Mutating a nanobody against ribosomal protein uS15

The target is small ribosomal subunit protein uS15: MSIDTQSIIENNKRSAHDTGSPEVQVALLTARIELLTKHFKIHKKDHHSRRGLLQMVNRRRSLLDYLNKKDNERYKLLIEKLGLRR

The starting nanobody, numbered sequentially rather than by an antibody scheme: QVQLQESGGGLVQAGGSLRLSCAASGSITSSSVMGWYRQAPGKQREFVAISYRKLIIYAGSVKGRFTISRDNAKNTVYLQMNSLEPEDTAVYYCNVLAGIFWYWGQGTQVTVSA

This is the structural model for those sequences.
């Protein structure tokens, strides 16, 4: 089974587009990344969905880098609250 | 499939308080993102608050006045709204990110009179 994760992610993000906050976006990406990581552990042949997962991981990294640069204290709190390393 | 049932809206005078509730059913886990958004007449839907794991985030306009909480055993999220102002008048929507899909409630009207 192949999931078109990029299309689903873009639709969901646009539905919540008024958030604006890097923290909210990172939280949403983290929830989605965890689900898709479990999916790929079970369905190793779903190559099309992996591109969407990589895009989400990259976007989260970009948002975290931005937040760290702009406001290190908010960054530290977010990492701690979400259980993310670094 | 997730179903959301909101309650607690109504008419209140400025300075008053209301508590909104949203019960979620269906495929919800304790790690789902649960939150509140609102839409005032003529405006776009805007973020109010979310709860995800240990993370709680508020919009700046409501920070210090609103409190989000959740009861994971009941799959319910709450919004305690204190010190309400006429600018808080809006339809308040519960939402849940379960997996990769957003689910929205039907909304509950909150009207704050001067």
């Amino acid at each position: 089974m192949s999931i078109d994760t990029q299309s689903i992610i873009e639709n969901n993000k646009r539905s919540a587009h008024d958030t604006g906050s890097p923290e909210v976006q990172v939280a949403l990406l983290t929830a989605r990344i965890e689900l898709l990581t479990k999916h790929f552990k079970i369905h190793k042949k779903d190559h099309h969905s992996r591109r969407g997962l990589l895009q989400m991981v990259n976007r989260r990294r970009s948002l975290l880098d931005y937040l760290n640069k702009k406001d290190n204290e908010r960054y530290k709190l977010l990492i701690e609250k979400l259980g993310l390393r670094r | 499939q997730v179903q959301l049932q909101e309650s607690g809206g109504g008419l209140v005078q400025a300075g008053g308080s209301l508590r909104l509730s949203c019960a979620a059913s269906g495929s919800i886990t304790s790690s789902s993102v649960m939150g509140w958004y609102r839409q005032a007449p003529g405006k776009q839907r805007e973020f109010v608050a979310i709860s995800y794991r240990k993370l709680i985030i508020y919009a700046g306009s409501v920070k210090g006045r609103f409190t989000i909480s959740r009861d994971n055993a009941k799959n319910t999220v709450y919004l305690q709204m204190n010190s309400l102002e006429p600018e808080d008048t809006a339809v308040y929507y519960c939402n849940v990110l379960a997996g990769i899909f957003w689910y929205w409630g039907q909304g509950t009207q909150v009207t704050v009179s001067a």

Every structure and binding effect described here is predicted by computation, not measured.

Q: Trial 1 makes V33L/I50L in CDR1 and CDR2. What happens?

A: The pair is computed to be favorable and becomes the baseline, the best design so far. L33 keeps valine's contact with target L28 and adds A31, while L50 keeps target V24 and adds A27. The leucines may fill this nonpolar helical surface better, though neither is tested alone.

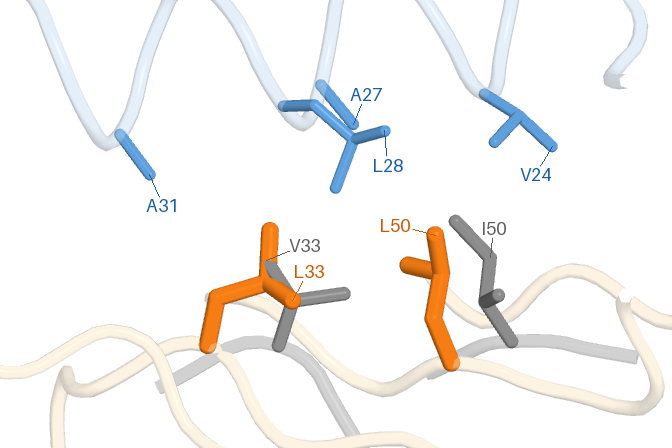
V33L/I50L, with old side chains gray, new ones orange, and target V24, A27, L28 and A31 blue. Dashes in these pictures mark polar contacts in a single prediction; some don't hold up in repeat predictions, and the text doesn't count them.

Q: How does G99E/I100L/F101G in CDR3 fare in trial 2?

A: It is predicted to boost binding and is kept. Position 100 gives up target I3, R32 and L36, position 101 leaves target S7 and N11, and E99 only grazes target L35 and H39. Binder K54 gains a backbone hydrogen bond with target K81, but the local contacts do not explain the improvement.

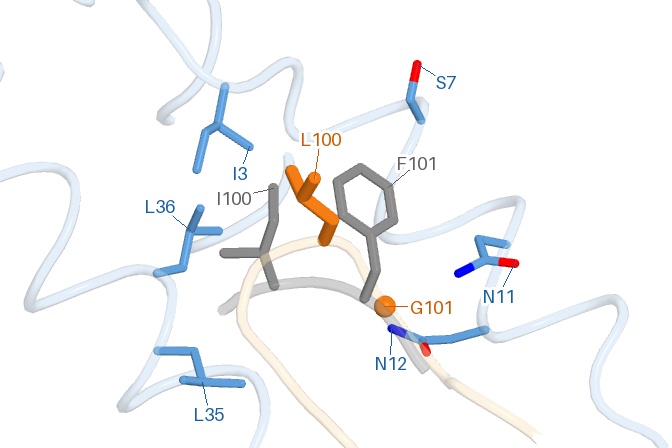
I100L/F101G near target I3, S7, N11 and L36.

Q: Trial 3 puts Y52M/L55F/I57P into CDR2. What follows?

A: The set is predicted to be severely damaging and is discarded. In the baseline, Y52 rests on target T30, A31 and L82, L55 on target L78, K81 and L82, and I57 on target E23 and V24. The variant cannot be placed reliably. Losing the tyrosine ring or constraining the backbone with proline could be responsible.

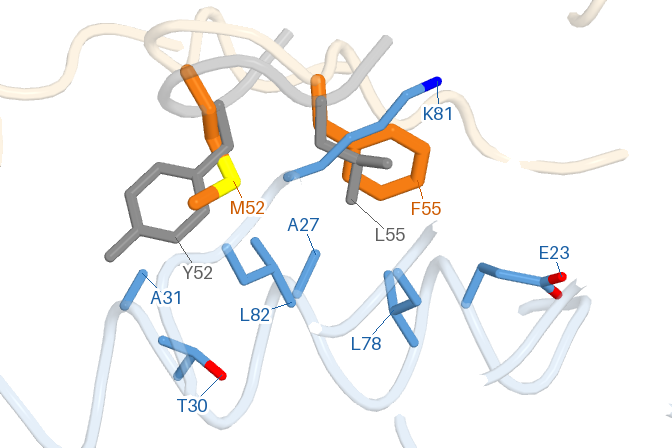
Y52M/L55F near target T30, A31, L78 and L82.

Q: What does R53K/I57S in CDR2 do in trial 4?

A: It is predicted to be advantageous and joins the baseline. Lysine preserves arginine's salt bridge to target E34 and hydrogen bond to the target L82 backbone. S57 merely brushes target S21 and V24, where isoleucine lay against E23 and V24. Binder Y52 gains target A27, so the loop may settle better.

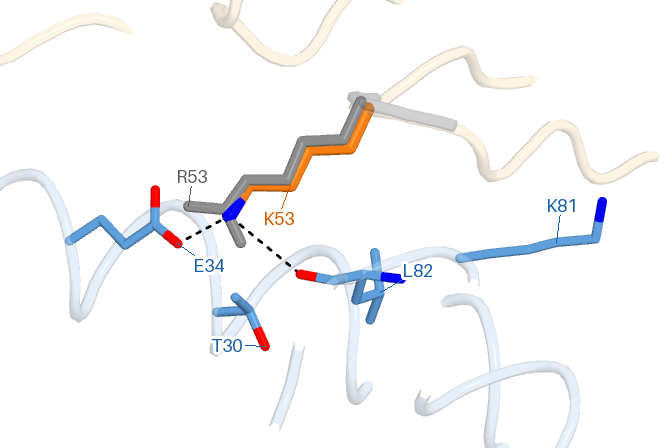
R53K beside target E34, K81 and L82.

Q: Trial 5 spans all three CDRs with S32T/Y52F/L55F/A98M. What is the effect?

A: Predicted binding improves, and all four mutations carry forward. F52 loses tyrosine's hydrogen bond to target E34 but still covers A27, T30, A31 and L82. F55 retains target L78 and L82 and trades K81 for E23, V24 and A27, suggesting that its ring usefully bridges two helices. T32 and M98 make little contact, while binder E99 gains a hydrogen bond to target H39. No single mutation can be credited.

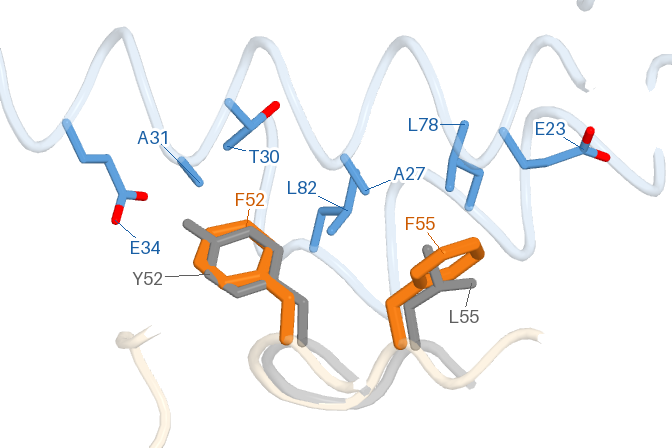
Y52F/L55F among target E23, A27, A31, E34, L78 and L82.

Q: What comes of K53F/F55I/N95L/G101Q, in CDR2 and CDR3, in trial 6?

A: It is computed to be strongly unfavorable, so the baseline stays. No dependable complex emerges. Phenylalanine cannot replace K53's salt bridge to target E34, and isoleucine lacks F55's reach. These seem likelier causes than positions 95 and 101, which had little target contact.

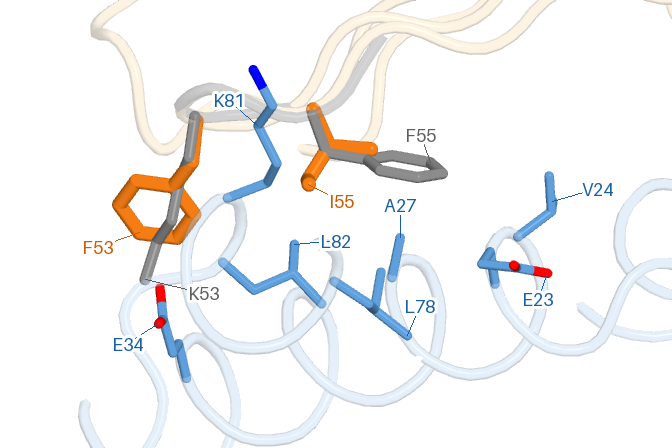
K53F/F55I laid onto the baseline pose, near target A27, E34 and L82.

Q: Trial 7 tries S31P/N95G/G101I in CDR1 and CDR3. How does it compare?

A: It is predicted to diminish binding and is dropped. Position 31 still skims target E34, and position 95 stays out of contact. I101 settles against target N11, and binder L100 gains target I8, L35 and L36. However, E99 loses its hydrogen bond to target H39, which may outweigh the added packing.

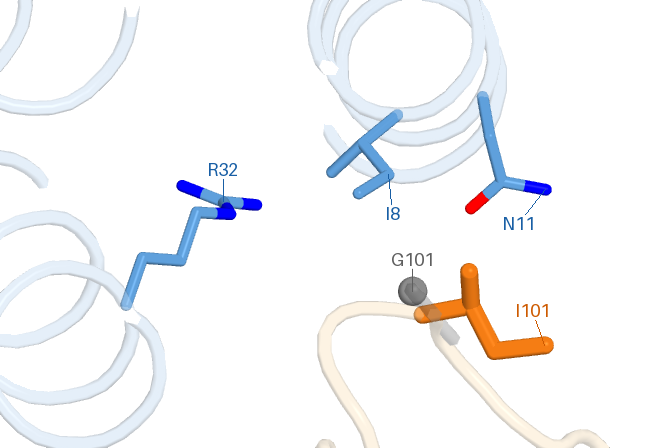
G101I near target I8, N11 and R32.

Q: What about F52L/K53Y/F55E in CDR2, in trial 8?

A: Predicted binding falls sharply, and the baseline stands. With no trustworthy placement, the cause is inferred: both phenylalanines leave the nonpolar patch around target A27 and L82, one replaced by a charge, and target E34 loses its positive partner.

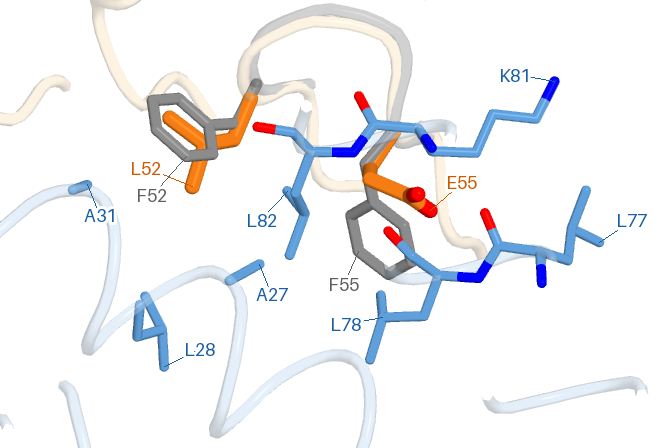
F52L/F55E laid onto the baseline pose, near target A27, A31, L78 and L82.

Q: Trial 9 makes S31P/F52L/F55S/L100F across the CDRs. What results?

A: The combination is predicted to be highly damaging and is set aside. The nanobody shifts on the target. L52 keeps the partners of F52, P31 presses on target E34, and F100 finds no stable contact. S55 retains only target L82, so losing the bridge between helices is a plausible cause.

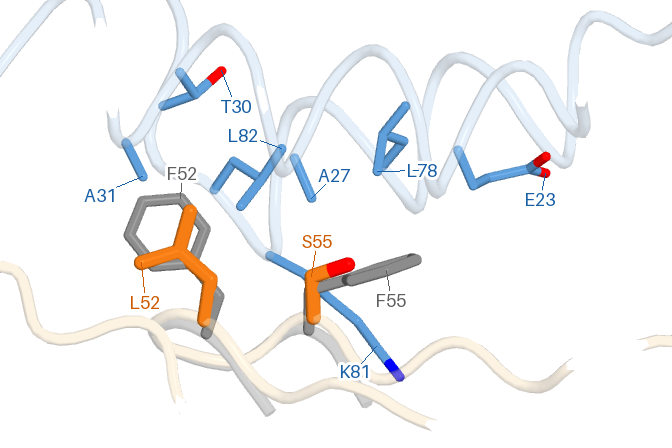
F52L/F55S near target E23, A27, A31, L78 and L82.

Q: How does S31N/L50I, in CDR1 and CDR2, do in trial 10?

A: It is predicted to be tolerated, with about no change, and is not adopted. N31 grazes target E34 as serine did. I50 sits more firmly on target V24, while binder K53 loses its hydrogen bond to the target L82 backbone. These effects may offset each other.

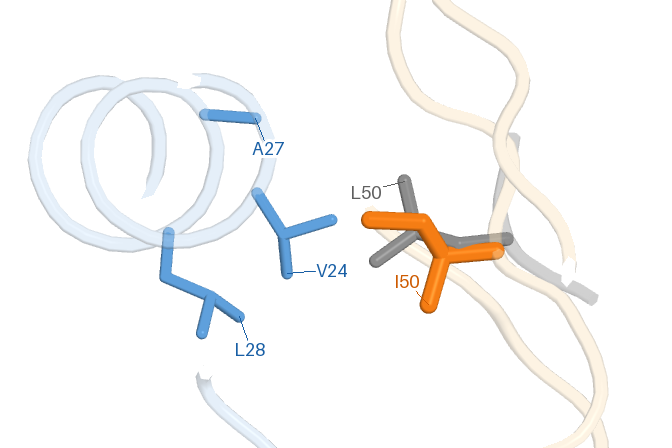
L50I beside target V24, A27 and L28.

Q: Trial 11 brings F55Q/L97S/L100D/G101S to CDR2 and CDR3. What happens?

A: The result is computed to be very unfavorable and is rejected. The variant has no reliable bound position. Polar residues replace both F55 and L97, which lay against target A31, R32 and L35, probably removing hydrophobic support from both loops.

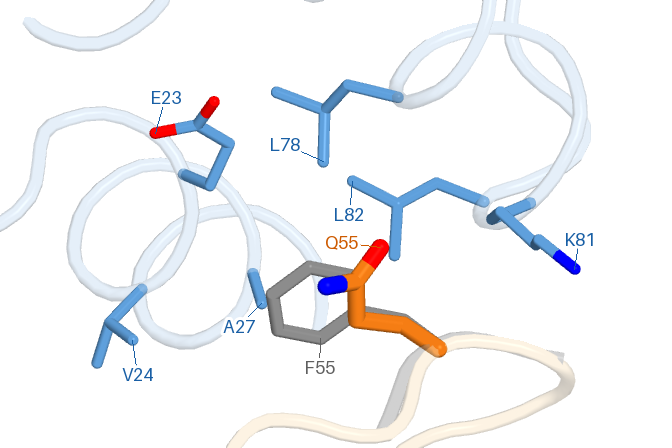
F55Q laid onto the baseline pose, near target V24, A27, L78 and L82.

Q: What is the outcome of L50F/F52P/K53G in CDR2, in trial 12?

A: It is predicted to diminish binding greatly, leaving the baseline unchanged. The new contacts are uncertain, but the ring over target T30 and A31 and the charge facing target E34 are both gone. Adjacent proline and glycine may also reshape the loop.

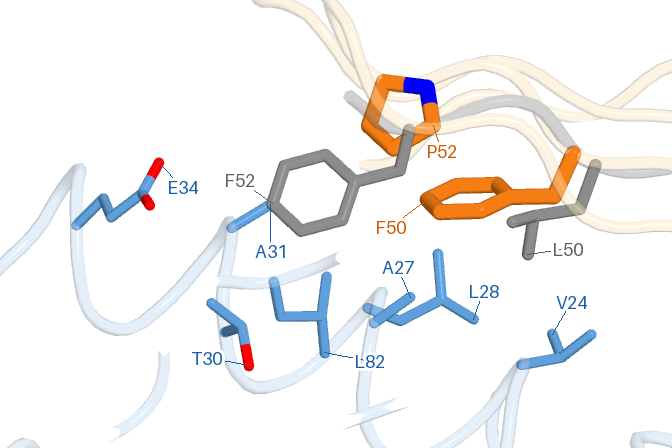
L50F/F52P near target V24, A27, T30 and A31.

Q: Trial 13 alters CDR3 with L97I/M98L/L100F. How does it fare?

A: It is computed to be unfavorable and is not kept. I97 holds target R32 but swaps A31 and L35 for L28. L98 remains peripheral, and F100 reaches target I3. Binder E99 loses its hydrogen bond to target H39, and F55 loses target V24, suggesting a poorer overall fit despite similar hydrophobicity.

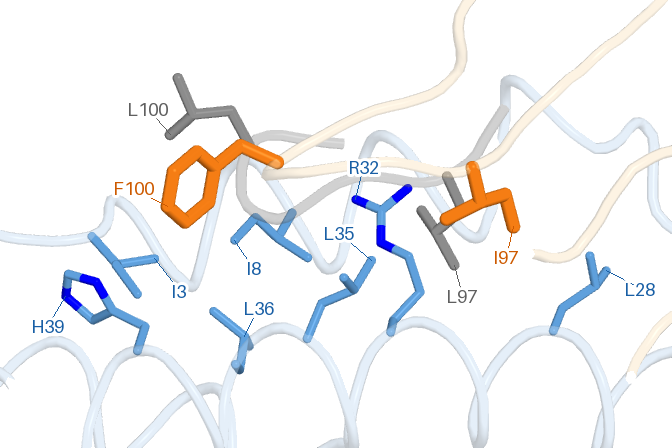
L97I/L100F near target I3, L28, R32 and L35.

Q: What does M34V/L50I, in CDR1 and CDR2, do in trial 14?

A: The pair is computed to be roughly neutral, and the baseline remains. Binder position 34 has no lasting target contact either way. I50 packs against target V24 and L28, which leucine only brushed, without an evident benefit.

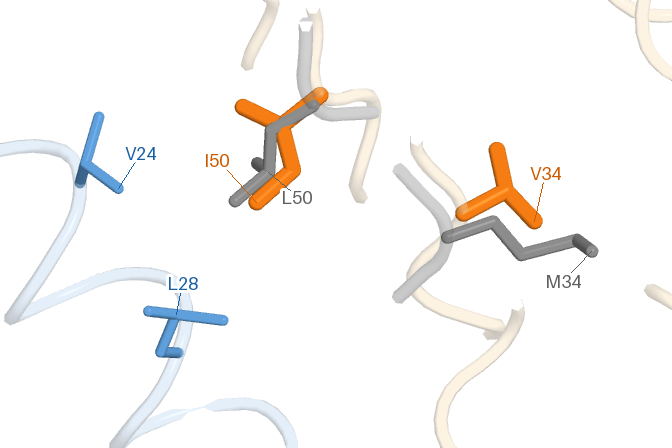
M34V/L50I with target V24 and L28.

Q: Trial 15 pairs CDR2 and CDR3 mutations in K54R/G101P. What follows?

A: This is predicted to be damaging and is dropped. R54 keeps the backbone hydrogen bond with target K81 and adds a salt bridge to target E80. P101 loses glycine's light touch on target N11 and R32, and E99's bond to target H39 disappears. Proline may distort CDR3 enough to outweigh the salt bridge.

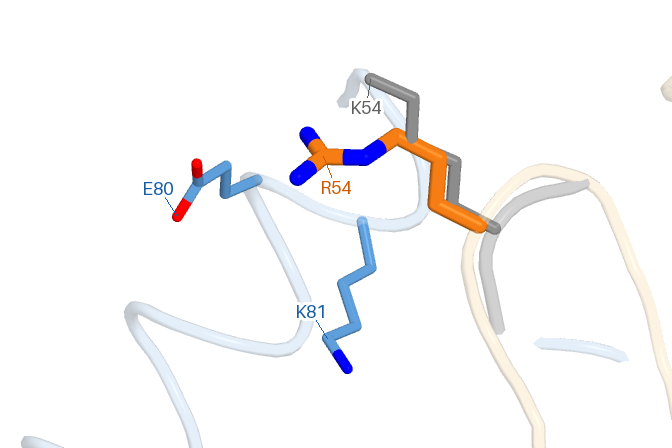
K54R beside target E80 and K81.

Q: How does F55I/S57T/L97I/L100V, in CDR2 and CDR3, compare in trial 16?

A: Predicted binding is far weaker, so the baseline holds. I55 stays on target L78 and L82 but leaves E23, V24 and A27, and I97 keeps only target A31. T57 still grazes target V24, while V100 reaches target M1 and D4. The nanobody moves and loses hydrogen bonds to target H39, K81 and L82, perhaps because the isoleucines seat it poorly.

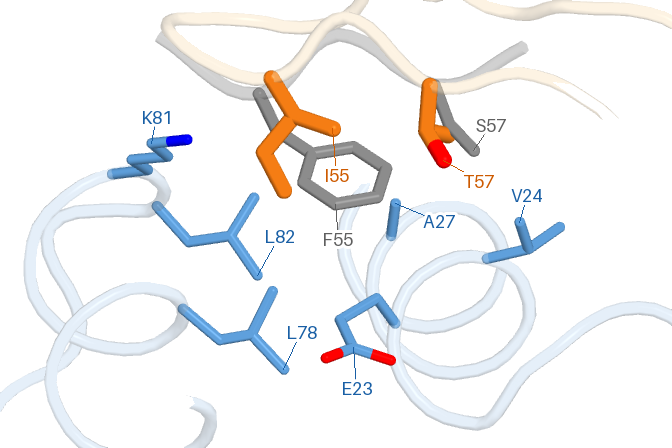
F55I/S57T near target E23, V24, A27, L78 and L82.

The best design comes from trial 5 and carries S32T/V33L/I50L/Y52F/R53K/L55F/I57S/A98M/G99E/I100L/F101G. It is predicted to bind far better than the start, with moderate confidence in its modelled interface.

Its sequence is: QVQLQESGGGLVQAGGSLRLSCAASGSITSSTLMGWYRQAPGKQREFVALSFKKFISYAGSVKGRFTISRDNAKNTVYLQMNSLEPEDTAVYYCNVLMELGWYWGQGTQVTVSA

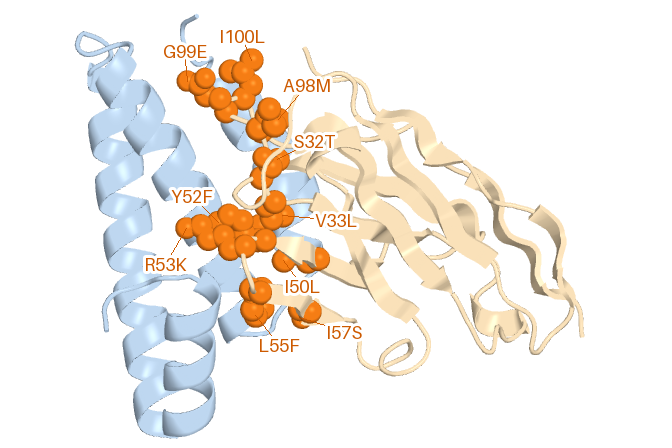
The final complex, with the target pale blue, the binder pale orange and mutated side chains as orange spheres.

The predictions favor a binder that covers this target's nonpolar helical surface. In CDR2, that means aromatic rings at 52, over target A27, T30, A31 and L82, and at 55, spanning target V24 and A27 to L78 and L82. Leucines at binder 33 and 97 extend the coverage to target L28, R32 and L35. The favored polar contacts are a positive side chain at 53 facing target E34, the backbone of 54 bonding with target K81, and glutamate at 99 bonding with target H39. Binder position 50 accepts leucine or isoleucine.

The predictions disfavor combinations that remove the ring at 52 or 55, neutralize 53, or replace L97 or G101, even when new contacts appear elsewhere. Because every trial combines mutations, these preferences for individual positions remain inferences.